Nanobody mutations against a Streptomyces nucleoside-triphosphatase

A tryptophan, set in a helix among charged and polar neighbours, is the most distinctive residue of this site on the target, a Streptomyces nucleoside-triphosphatase. The binder is a 116-residue nanobody. All structures and outcomes here are computed, not measured, so read each effect on binding as a prediction.

Target sequence: MSELALAFCTGNQGKFATAGEHLAPWGIEIEQVPLELDEIQTTSVEEIARHKAHQAFARLHRPLFVEDSGFYIEEFGGWPGPMVKHALEALGPAGLTHLADRTEKRTARFASAAVYVDADGQQHVFADDMRAPGTIAAVPLRGTGQRAWSDLWSVFIPQGADTTLSALPSEEQDRIFAQWRRTSVVAAMGAWLASHLDPHRVKV

Starting binder sequence: QLQLVESGGGLVQAGGSLRLSCTASGSTSKIGWFRQGPGKEREFVAPIWGIGGSTQYADSVKGRFTISRDNAKNTLYLQMNSLKSEDTAVYYCAADRFFSPDDIVWGKGTRVTVSS

Predicted complex (target, then binder):
């Protein structure tokens, strides 16, 4: 069986690099394939990922995966969910924290899904609906390093933390992100591929 | 592949002004400036979101720096006034195609030196 890198259908260079790191323990090599994929209007990142995977397979006709994530505010029925980019463009981090003043608990979470499509076009779904539970801060609190770039991390207080993810010390941020990468939907996909494919060559 | 090219850096006296530019090779959802001073970690300066133009400035530059963008030219500007020696740094353009710190695309940087 020839060695062929697994296609990751994303235009996001950071996601590509991170997925490579998550899959490296199993010897899975990936190739970035930046297709323009439609995203259906739904509150479910899993449904979006499955729909994106179907489109991608129709174009590539080979094994691939996609990934999608969202940010869910419980008392808004999960809004913005997958549409969080548009919400932040409209409101900014300050607008989002102000809107959350209308809630009692400020409860929020991330959710993610990855979909692997095999050579036969069969989908295998890896989802985590409670990716990172926490709350929305009263005002944005932004750190000073590179991670200060993230708008969501300036408003999101991870469960168990006393400030926003952006404002935490860098070593605590590193610990949280290492945990999240090890437990990511892509990591779960990698583990599954390793146990269900040739154990000497985890290449598709 | 998105590429960012900064320009406009140089040597300037304290109290002076410079205007930095960053040209993107394609559209971006969020774009902004970071800087890295001698012996320091890279720090946030100012982002600008979408077409709406909302922004937040780091406390250290608020009132002195103004960010703007020209979407027709895919170009980001940083107008730096009342420059101080502590503004000496390499200024980096940064863009985010998705909302995650792992998604940042960086330019090569442009050097600004503020002399006393």
């Amino acid at each position: 069986m020839s060695e062929l890198a697994l296609a990751f259908c994303t235009g996001n260079q950071g996601k590509f690099a991170t997925a490579g790191e998550h899959l490296a323990p199993w010897g899975i090599e990936i190739e970035q394939v930046p297709l323009e994929l439609d995203e259906i209007q739904t509150t479910s990142v899993e449904e979006i990922a499955r729909h994106k995977a179907h489109q991608a397979f129709a174009r590539l006709h080979r094994p691939l995966f996609v990934e999608d994530s969202g940010f869910y505010i419980e008392e808004f029925g999960g809004w913005p969910g997958p549409m969080v980019k548009h919400a932040l463009e409209a409101l900014g981090p300050a607008g989002l924290t102000h809107l959350a003043d209308r809630t009692e608990k400020r409860t929020a979470r991330f959710a993610s899904a990855a979909v692997y499509v095999d050579a036969d076009g069969q989908q295998h779904v890896f989802a985590d609906d409670m990716r990172a539970p926490g709350t929305i801060a009263a005002v944005p609190l932004r750190g000073t390093g590179q991670r200060a770039w993230s708008d969501l991390w300036s408003v999101f207080i991870p469960q168990g933390a006393d400030t926003t993810l952006s404002a935490l010390p860098s070593e605590e941020q590193d610990r949280i992100f290492a945990q999240w990468r090890r437990t990511s939907v892509v990591a779960a996909m990698g583990a599954w591929l390793a146990s269900h494919l040739d154990p000497h060559r985890v290449k598709v | 592949q998105l590429q960012l090219v900064e320009s406009g850096g140089g040597l300037v006296q304290a109290g002076g002004s410079l205007r930095l530019s960053c040209t993107a090779s394609g559209s971006t959802s969020k774009i902004g400036w970071f800087r890295q001073g001698p012996g320091k970690e890279r720090e946030f300066v100012a982002p600008i979101w979408g077409i709406g133009g909302s922004t937040q400035y780091a406390d250290s530059v608020k009132g002195r720096f103004t960010i703007s963008r020209d979407n027709a030219k895919n170009t980001l500007y940083l107008q730096m006034n009342s420059l101080k020696s502590e503004d000496t740094a390499v200024y980096y353009c940064a863009a985010d195609r998705f909302f995650s710190p792992d998604d940042i695309v960086w330019g090569k940087g442009t050097r600004v030196t503020v002399s006393s």

Numbering runs sequentially along each chain, without an antibody scheme. All mutations are in the binder.

1. The starting design has no reliable pose from which to read contacts. What is the expected binding outcome of G to R at position 50 with D to S at position 102? Probably improved binding, and this becomes the best design so far. Binder S102 hydrogen-bonds to target N12, while binder R50 finds no steady partner. The hydrogen bond may help, but the trial cannot separate the two mutations.

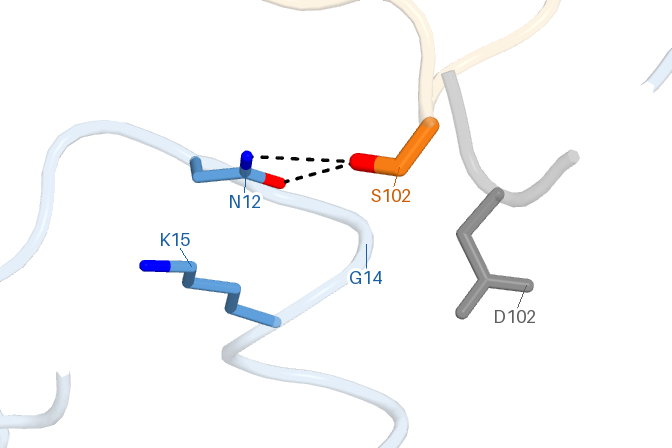
D to S at position 102, with the old binder laid onto the new pose, showing the old side chain in gray, the new in orange and target N12, G14 and K15 in blue. In every panel, a dashed line is a polar contact in that particular model; some don't hold up in repeat predictions, and the text doesn't count them.

2. Binder Q56 packs against target P140 and R142 and hydrogen-bonds to both; binder D103 rests on target Q13 and hydrogen-bonds to the Q13 and G14 backbone. How do Q to Y at position 56 and D to K at position 103 affect the predicted favourability of binding? It drops sharply, and neither is kept. No reliable pose emerges, perhaps because a bulky ring and a reversed charge cannot preserve those hydrogen bonds.

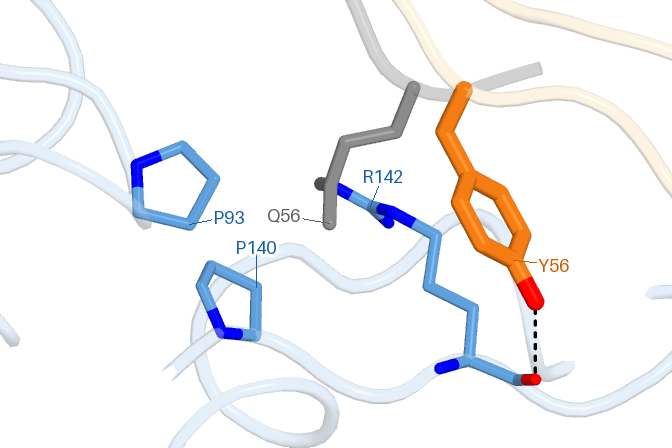
Q to Y at position 56, beside target P93, P140 and R142.

3. Binder F99 only grazes target K85 and E89, and binder S102 hydrogen-bonds to target N12. Is the nanobody predicted to bind better with F to L at position 99 and S to D at position 102? Yes, and both carry forward. L99 packs against target K85, H86 and E89, and the restored D102 touches and hydrogen-bonds to target S150. Binder R50 gains a salt bridge to target E89, and binder D103 settles against target N12. Leucine may fit this helical surface better than a rigid ring, though its effect is not isolated.

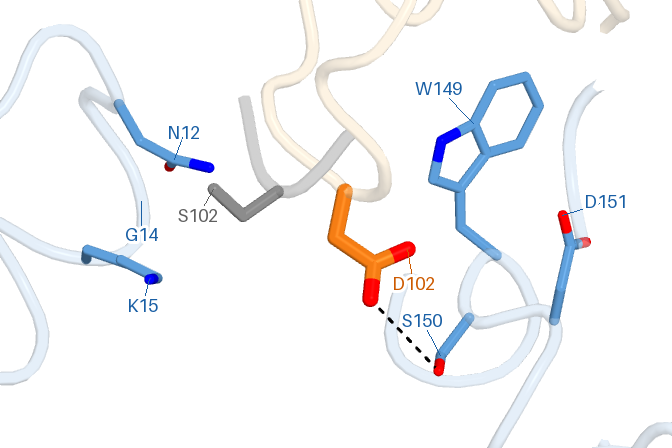
S to D at position 102, near target N12, W149, S150 and D151.

4. Binder P101 leans on target K85, and binder D102 hydrogen-bonds to target S150. In predicted binding, how does a variant with P to G at position 101 and D to G at position 102 rank against the best design so far? Far below it, so both are dropped. The variant has no dependable pose. Adjacent glycines remove side-chain contacts and probably make the loop too flexible.

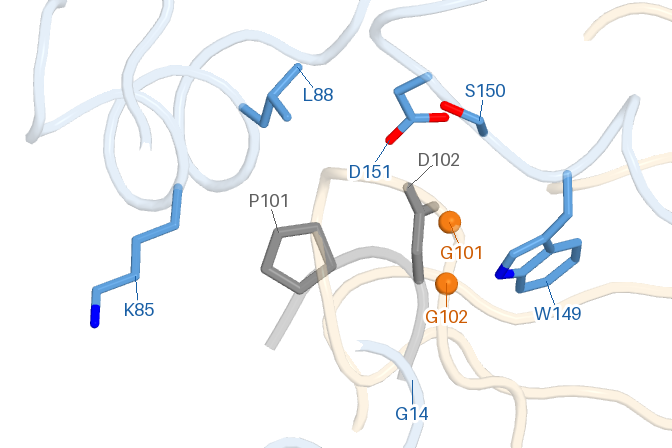
P to G at position 101 and D to G at position 102, laid onto the earlier design's pose near target K85, L88 and S150.

5. Binder I31 makes only slight contact with target W149. If I to M at position 31 is introduced, what happens to predicted binding? It increases greatly, giving a new best design so far. M31 still only brushes the tryptophan; binder P101 gains packing against target L88, and binder Q56 loses its hydrogen bond to target R142. These shifts hardly explain so large a gain. The unbranched methionine may help the nanobody's own loops settle.

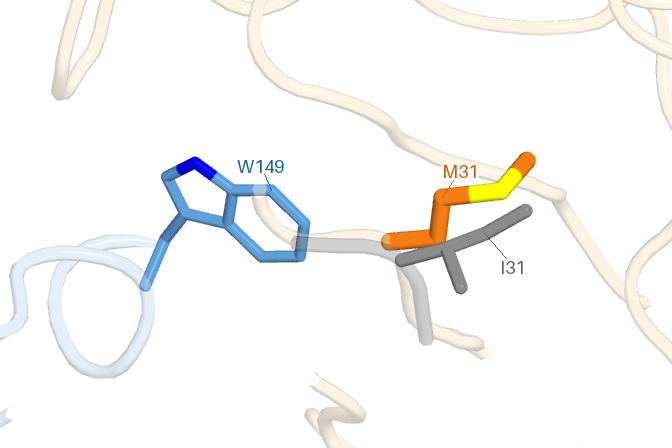
I to M at position 31, with target W149.

6. Binder S29 hydrogen-bonds to target E89, while binder D96 lies against target W149 and hydrogen-bonds to it. What is expected of S to M at position 29 with D to L at position 96? Probably much weaker binding, and the pair is discarded. The binder can no longer be placed with confidence. Neither hydrophobic side chain can reproduce the original hydrogen bond, so either could be responsible.

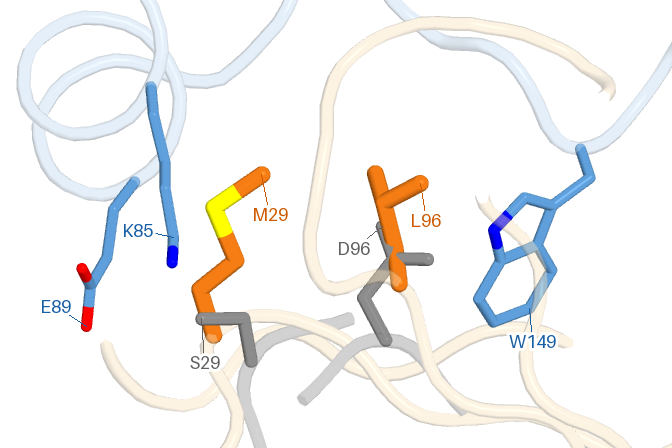
S to M at position 29 and D to L at position 96, with target K85, E89 and W149.

7. Binder Q56 now just skims target P140 and R142, and binder D96 keeps its hydrogen bond and packing with target W149. How does the computed favourability of binding respond to Q to F at position 56 and D to V at position 96? It falls steeply, and neither stays. No convincing pose is found. Losing the aspartate is a plausible cause, shared with trial 6, but an aromatic residue at position 56 also features in trial 2.

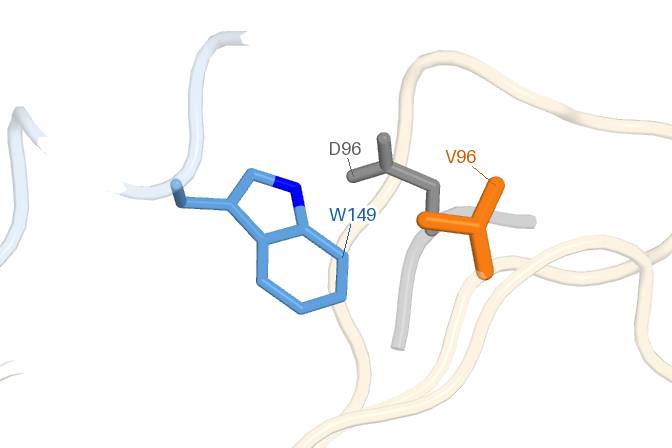
D to V at position 96, beside target W149.

8. Binder K30 packs against target W149 and D151, hydrogen-bonds to the W149 backbone and forms a salt bridge with D151, although it lies near the like charge of target R142. Does K to L at position 30 improve predicted binding? No, it is far worse, and lysine stays. The pose becomes uncertain. Leucine removes the possible repulsion, but the lysine's salt bridge and hydrogen bond appear to be worth much more.

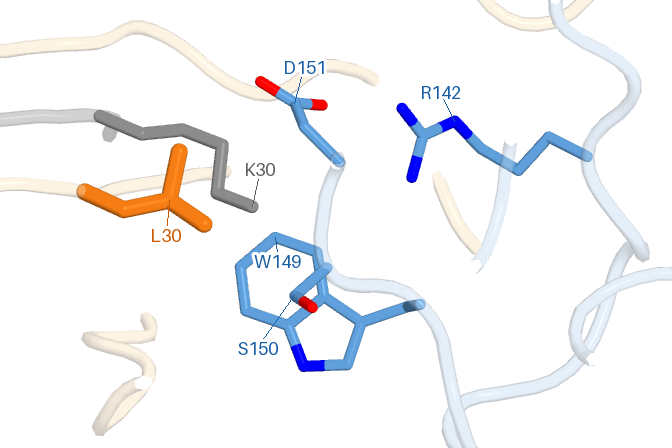
K to L at position 30, among target R142, W149, S150 and D151.

9. Binder W49 rests on target P93 and D151 and hydrogen-bonds to the latter. Where does Y in its place, the mutation W to Y at position 49, rank in predicted binding? Below the best design so far, so tryptophan remains. Y49 keeps those contacts, and both it and binder Q56 gain hydrogen bonds to target R142, but binder F98 loses its packing against target E89. The larger ring may support the overall fit in a way that extra hydrogen bonds do not replace.

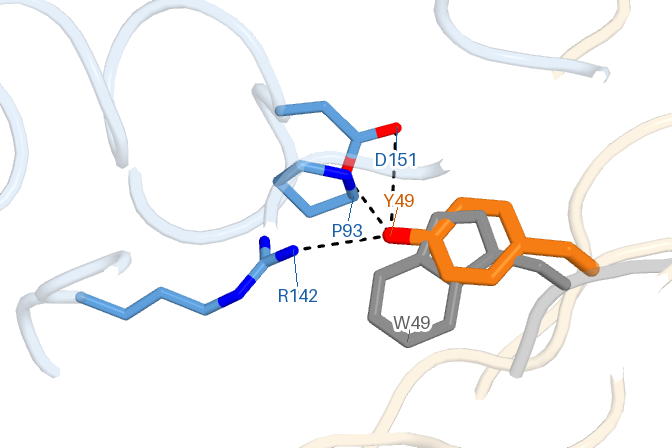
W to Y at position 49, with target P93, R142 and D151.

10. Binder R50 forms a salt bridge with target E89. What happens to modelled binding on introducing R to H at position 50? It decreases, and arginine is retained. H50 scarcely reaches the glutamate. Histidine is shorter and mostly uncharged at neutral pH, so the missing salt bridge is the likely cost.

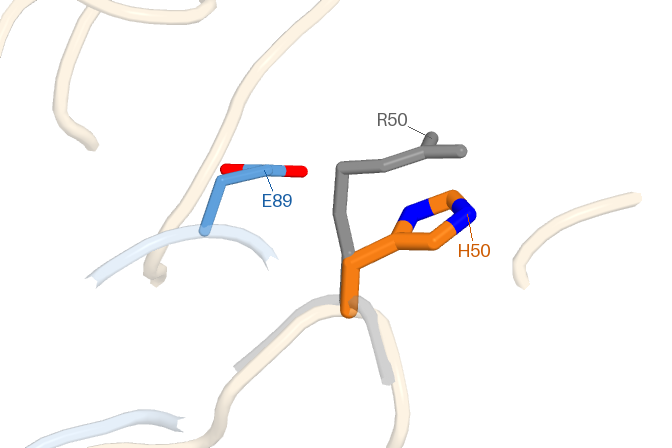
R to H at position 50, near target E89.

11. Binder G32 lightly touches target W149, and binder L99 packs against target K85, H86 and E89. What binding outcome is expected from G to S at position 32 with L to I at position 99? Probably a large loss, and neither carries forward. S32 presses on the tryptophan, while I99 shifts to target V84, K85, L88 and L152. Some contacts form elsewhere, but target E89 loses its salt bridge with binder R50 and packing with binder F98, and binder D96 loses its hydrogen bond to target W149. Added bulk or altered branching may push the interface out of register.

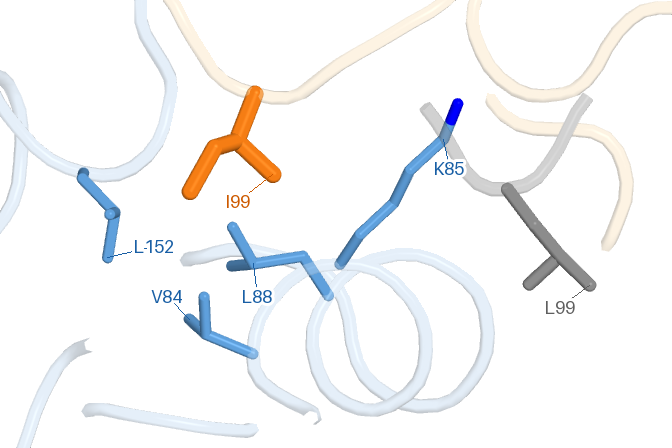
L to I at position 99, with the old binder laid onto the new pose near target V84, K85, L88 and L152.

12. Binder A94 sits against target W149, and binder F98 against target E89. How do A to S at position 94 and F to T at position 98 affect the predicted favourability of binding? It goes down markedly, so both are set aside. S94 still meets the tryptophan, but T98 merely grazes target K85. Binder R50 loses its salt bridge, and binder L99 its packing against target H86 and E89. The phenylalanine may brace this patch, though the serine could contribute to the loss.

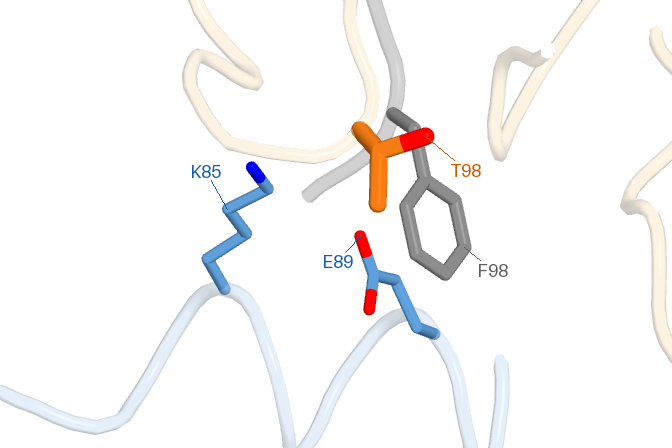
F to T at position 98, with target K85 and E89.

13. Binder A94 packs against target W149, which binder A95 only brushes. Is binding predicted to be better with A to V at position 94 and A to M at position 95? No, far worse, and both alanines stay. The contacts are essentially unchanged and do not explain the result. Larger side chains might strain the base of the nanobody's loop.

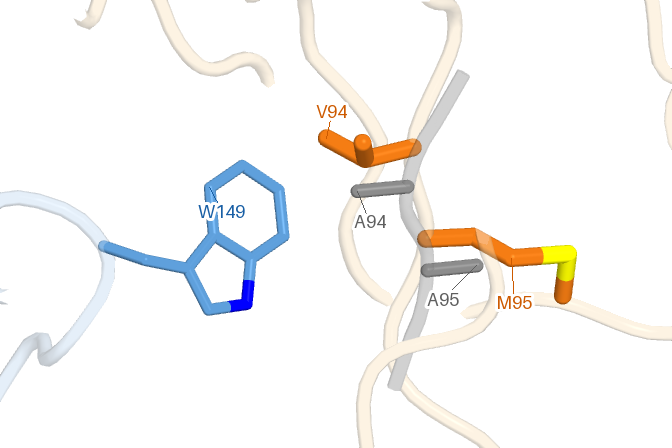
A to V at position 94 and A to M at position 95, beside target W149.

14. Binder G32 has a glancing contact with target W149, and binder I104 packs against it. How does a variant with G to V at position 32 and I to V at position 104 rank in computed binding? Far below the best design so far, which stands. There is no trustworthy pose. Crowding at position 32, reduced packing at position 104, or both could spoil the fit around the tryptophan.

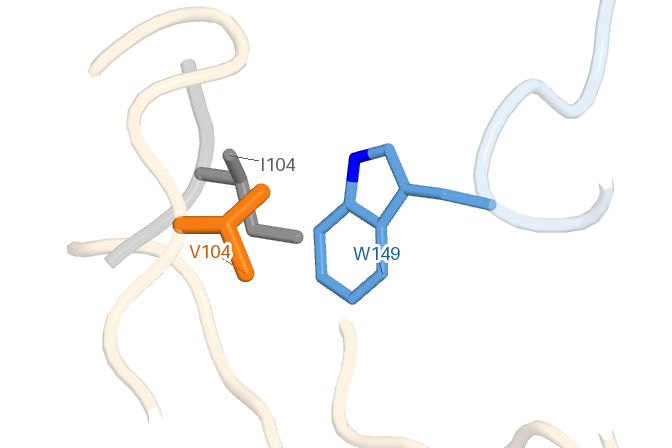
I to V at position 104, with target W149.

15. Binder S100 hydrogen-bonds to target N12. With S to P at position 100, what happens to predicted binding? It decreases sharply, so serine is kept. The model yields no settled pose. Proline has neither a hydroxyl nor a backbone NH, and it restricts the backbone, so it may both remove the hydrogen bond and distort the loop.

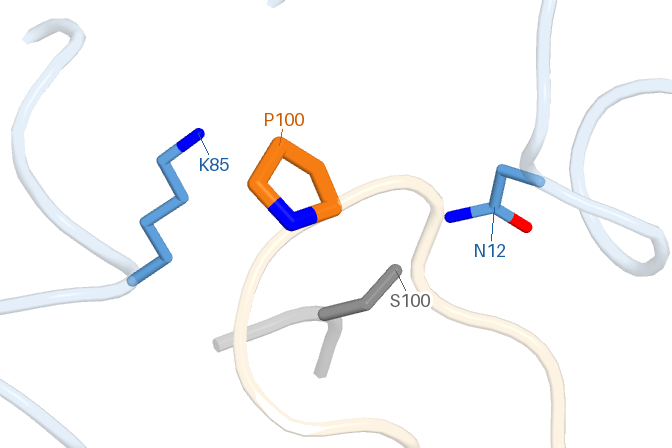
S to P at position 100, laid onto the earlier design's pose near target N12 and K85.

16. Binder D102 hydrogen-bonds to target S150, while binder D103 lies against target N12 and hydrogen-bonds to the target's Q13 backbone. What is the expected outcome of D to K at position 102 with D to S at position 103? Probably greatly diminished binding, and the aspartates remain. K102 instead meets target K85, and S103 hardly contacts target Q13. Binder R50 loses its salt bridge and binder L99 much of its packing, though binder Q56 now rests on target R142. The lost hydrogen bonds probably help position the whole loop.

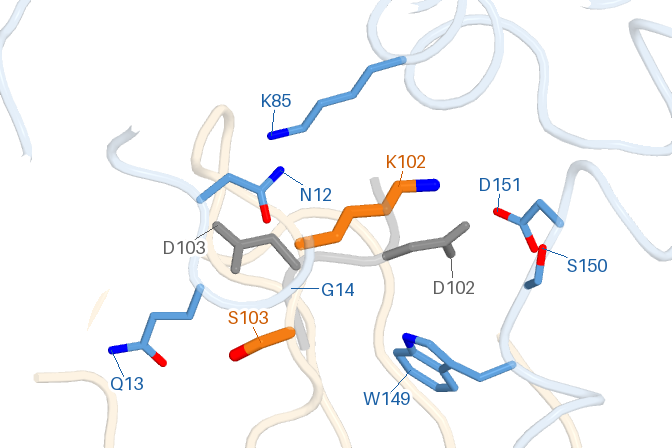
D to K at position 102 and D to S at position 103, with target N12, Q13, K85 and S150.

17. Binder D103 again starts against target N12, hydrogen-bonded to the backbone of target Q13. How does D to K at position 103 alone affect the modelled favourability of binding? It goes far down, and the mutation is dropped. K103 has no lasting target contact. Binder Q56 regains its hydrogen bond to target R142, but binder R50 loses its salt bridge, and binder L99 and P101 lose some packing. A likely cause is that lysine's side chain cannot accept a hydrogen bond from a backbone NH.

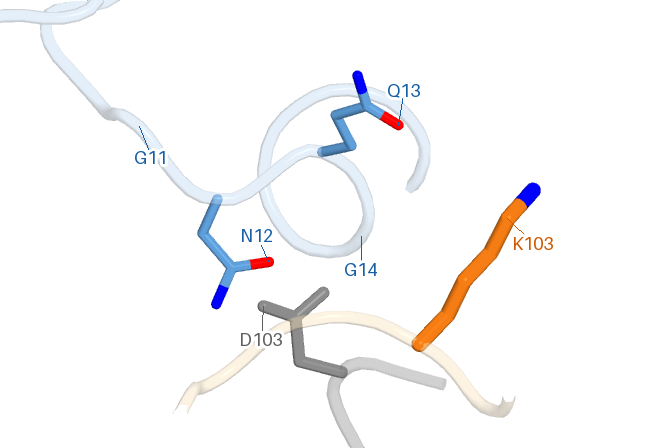
D to K at position 103, near target G11, N12, Q13 and G14.

18. Binder I104 packs against target W149. Is the nanobody expected to bind better with I to A at position 104? No, much worse, and isoleucine stays. A104 still touches the tryptophan, but binder S29 trades its hydrogen bond to target E89 for packing, binder R50 loses its salt bridge, and binder L99 no longer rests on target K85. Isoleucine's bulk may hold the nanobody at an angle that suits those contacts.

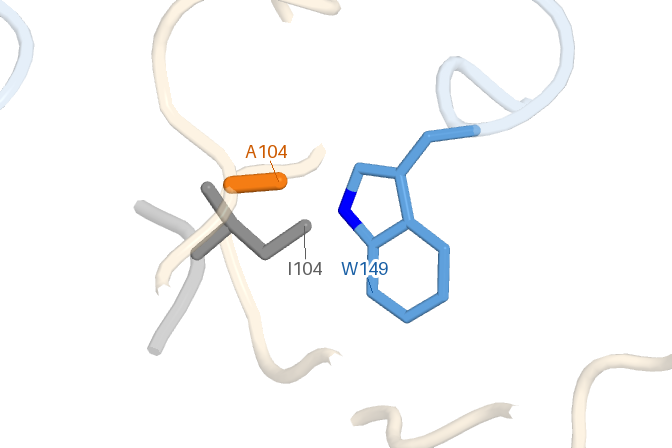
I to A at position 104, beside target W149.

The best design overall comes from trial 5 and is predicted to bind far better than the start. It carries I to M at position 31, G to R at position 50 and F to L at position 99, with position 102 back at aspartate.

Final binder sequence: QLQLVESGGGLVQAGGSLRLSCTASGSTSKMGWFRQGPGKEREFVAPIWRIGGSTQYADSVKGRFTISRDNAKNTLYLQMNSLKSEDTAVYYCAADRFLSPDDIVWGKGTRVTVSS

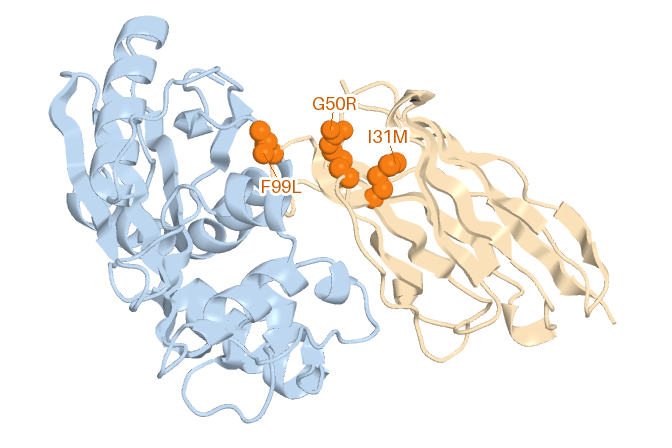
The whole final complex, with the target pale blue, the binder pale orange and side chains that differ from the start as orange spheres.

The predictions favour a binder that closely surrounds target W149. Binder F34, F44, A94 and I104 supply nonpolar packing, while binder D96 and K30 add hydrogen bonds. Methionine is preferred to isoleucine at position 31, despite little direct contact. Next door, target D151 suits the positive charge of binder K30 and the large, hydrogen-bonding ring of binder W49.

Along the target helix from K85 to E89, the favoured binder offers arginine at position 50 for a salt bridge, serine at 29 for a hydrogen bond, and F98, L99 and P101 for packing. Short polar side chains, binder S100, D102 and D103, hydrogen-bond to target N12, S150 and the Q13 backbone, respectively.

Single mutations argue against removing the positive charge at binder position 30 or 50, reversing the charge at 103, shrinking 49 or 104, or placing proline at 100. With less certainty, since they come from paired mutations, the predictions also disfavour extra bulk at 32, 94 and 95, aromatic rings at 56, hydrophobic residues at 96, and glycines at 101 and 102.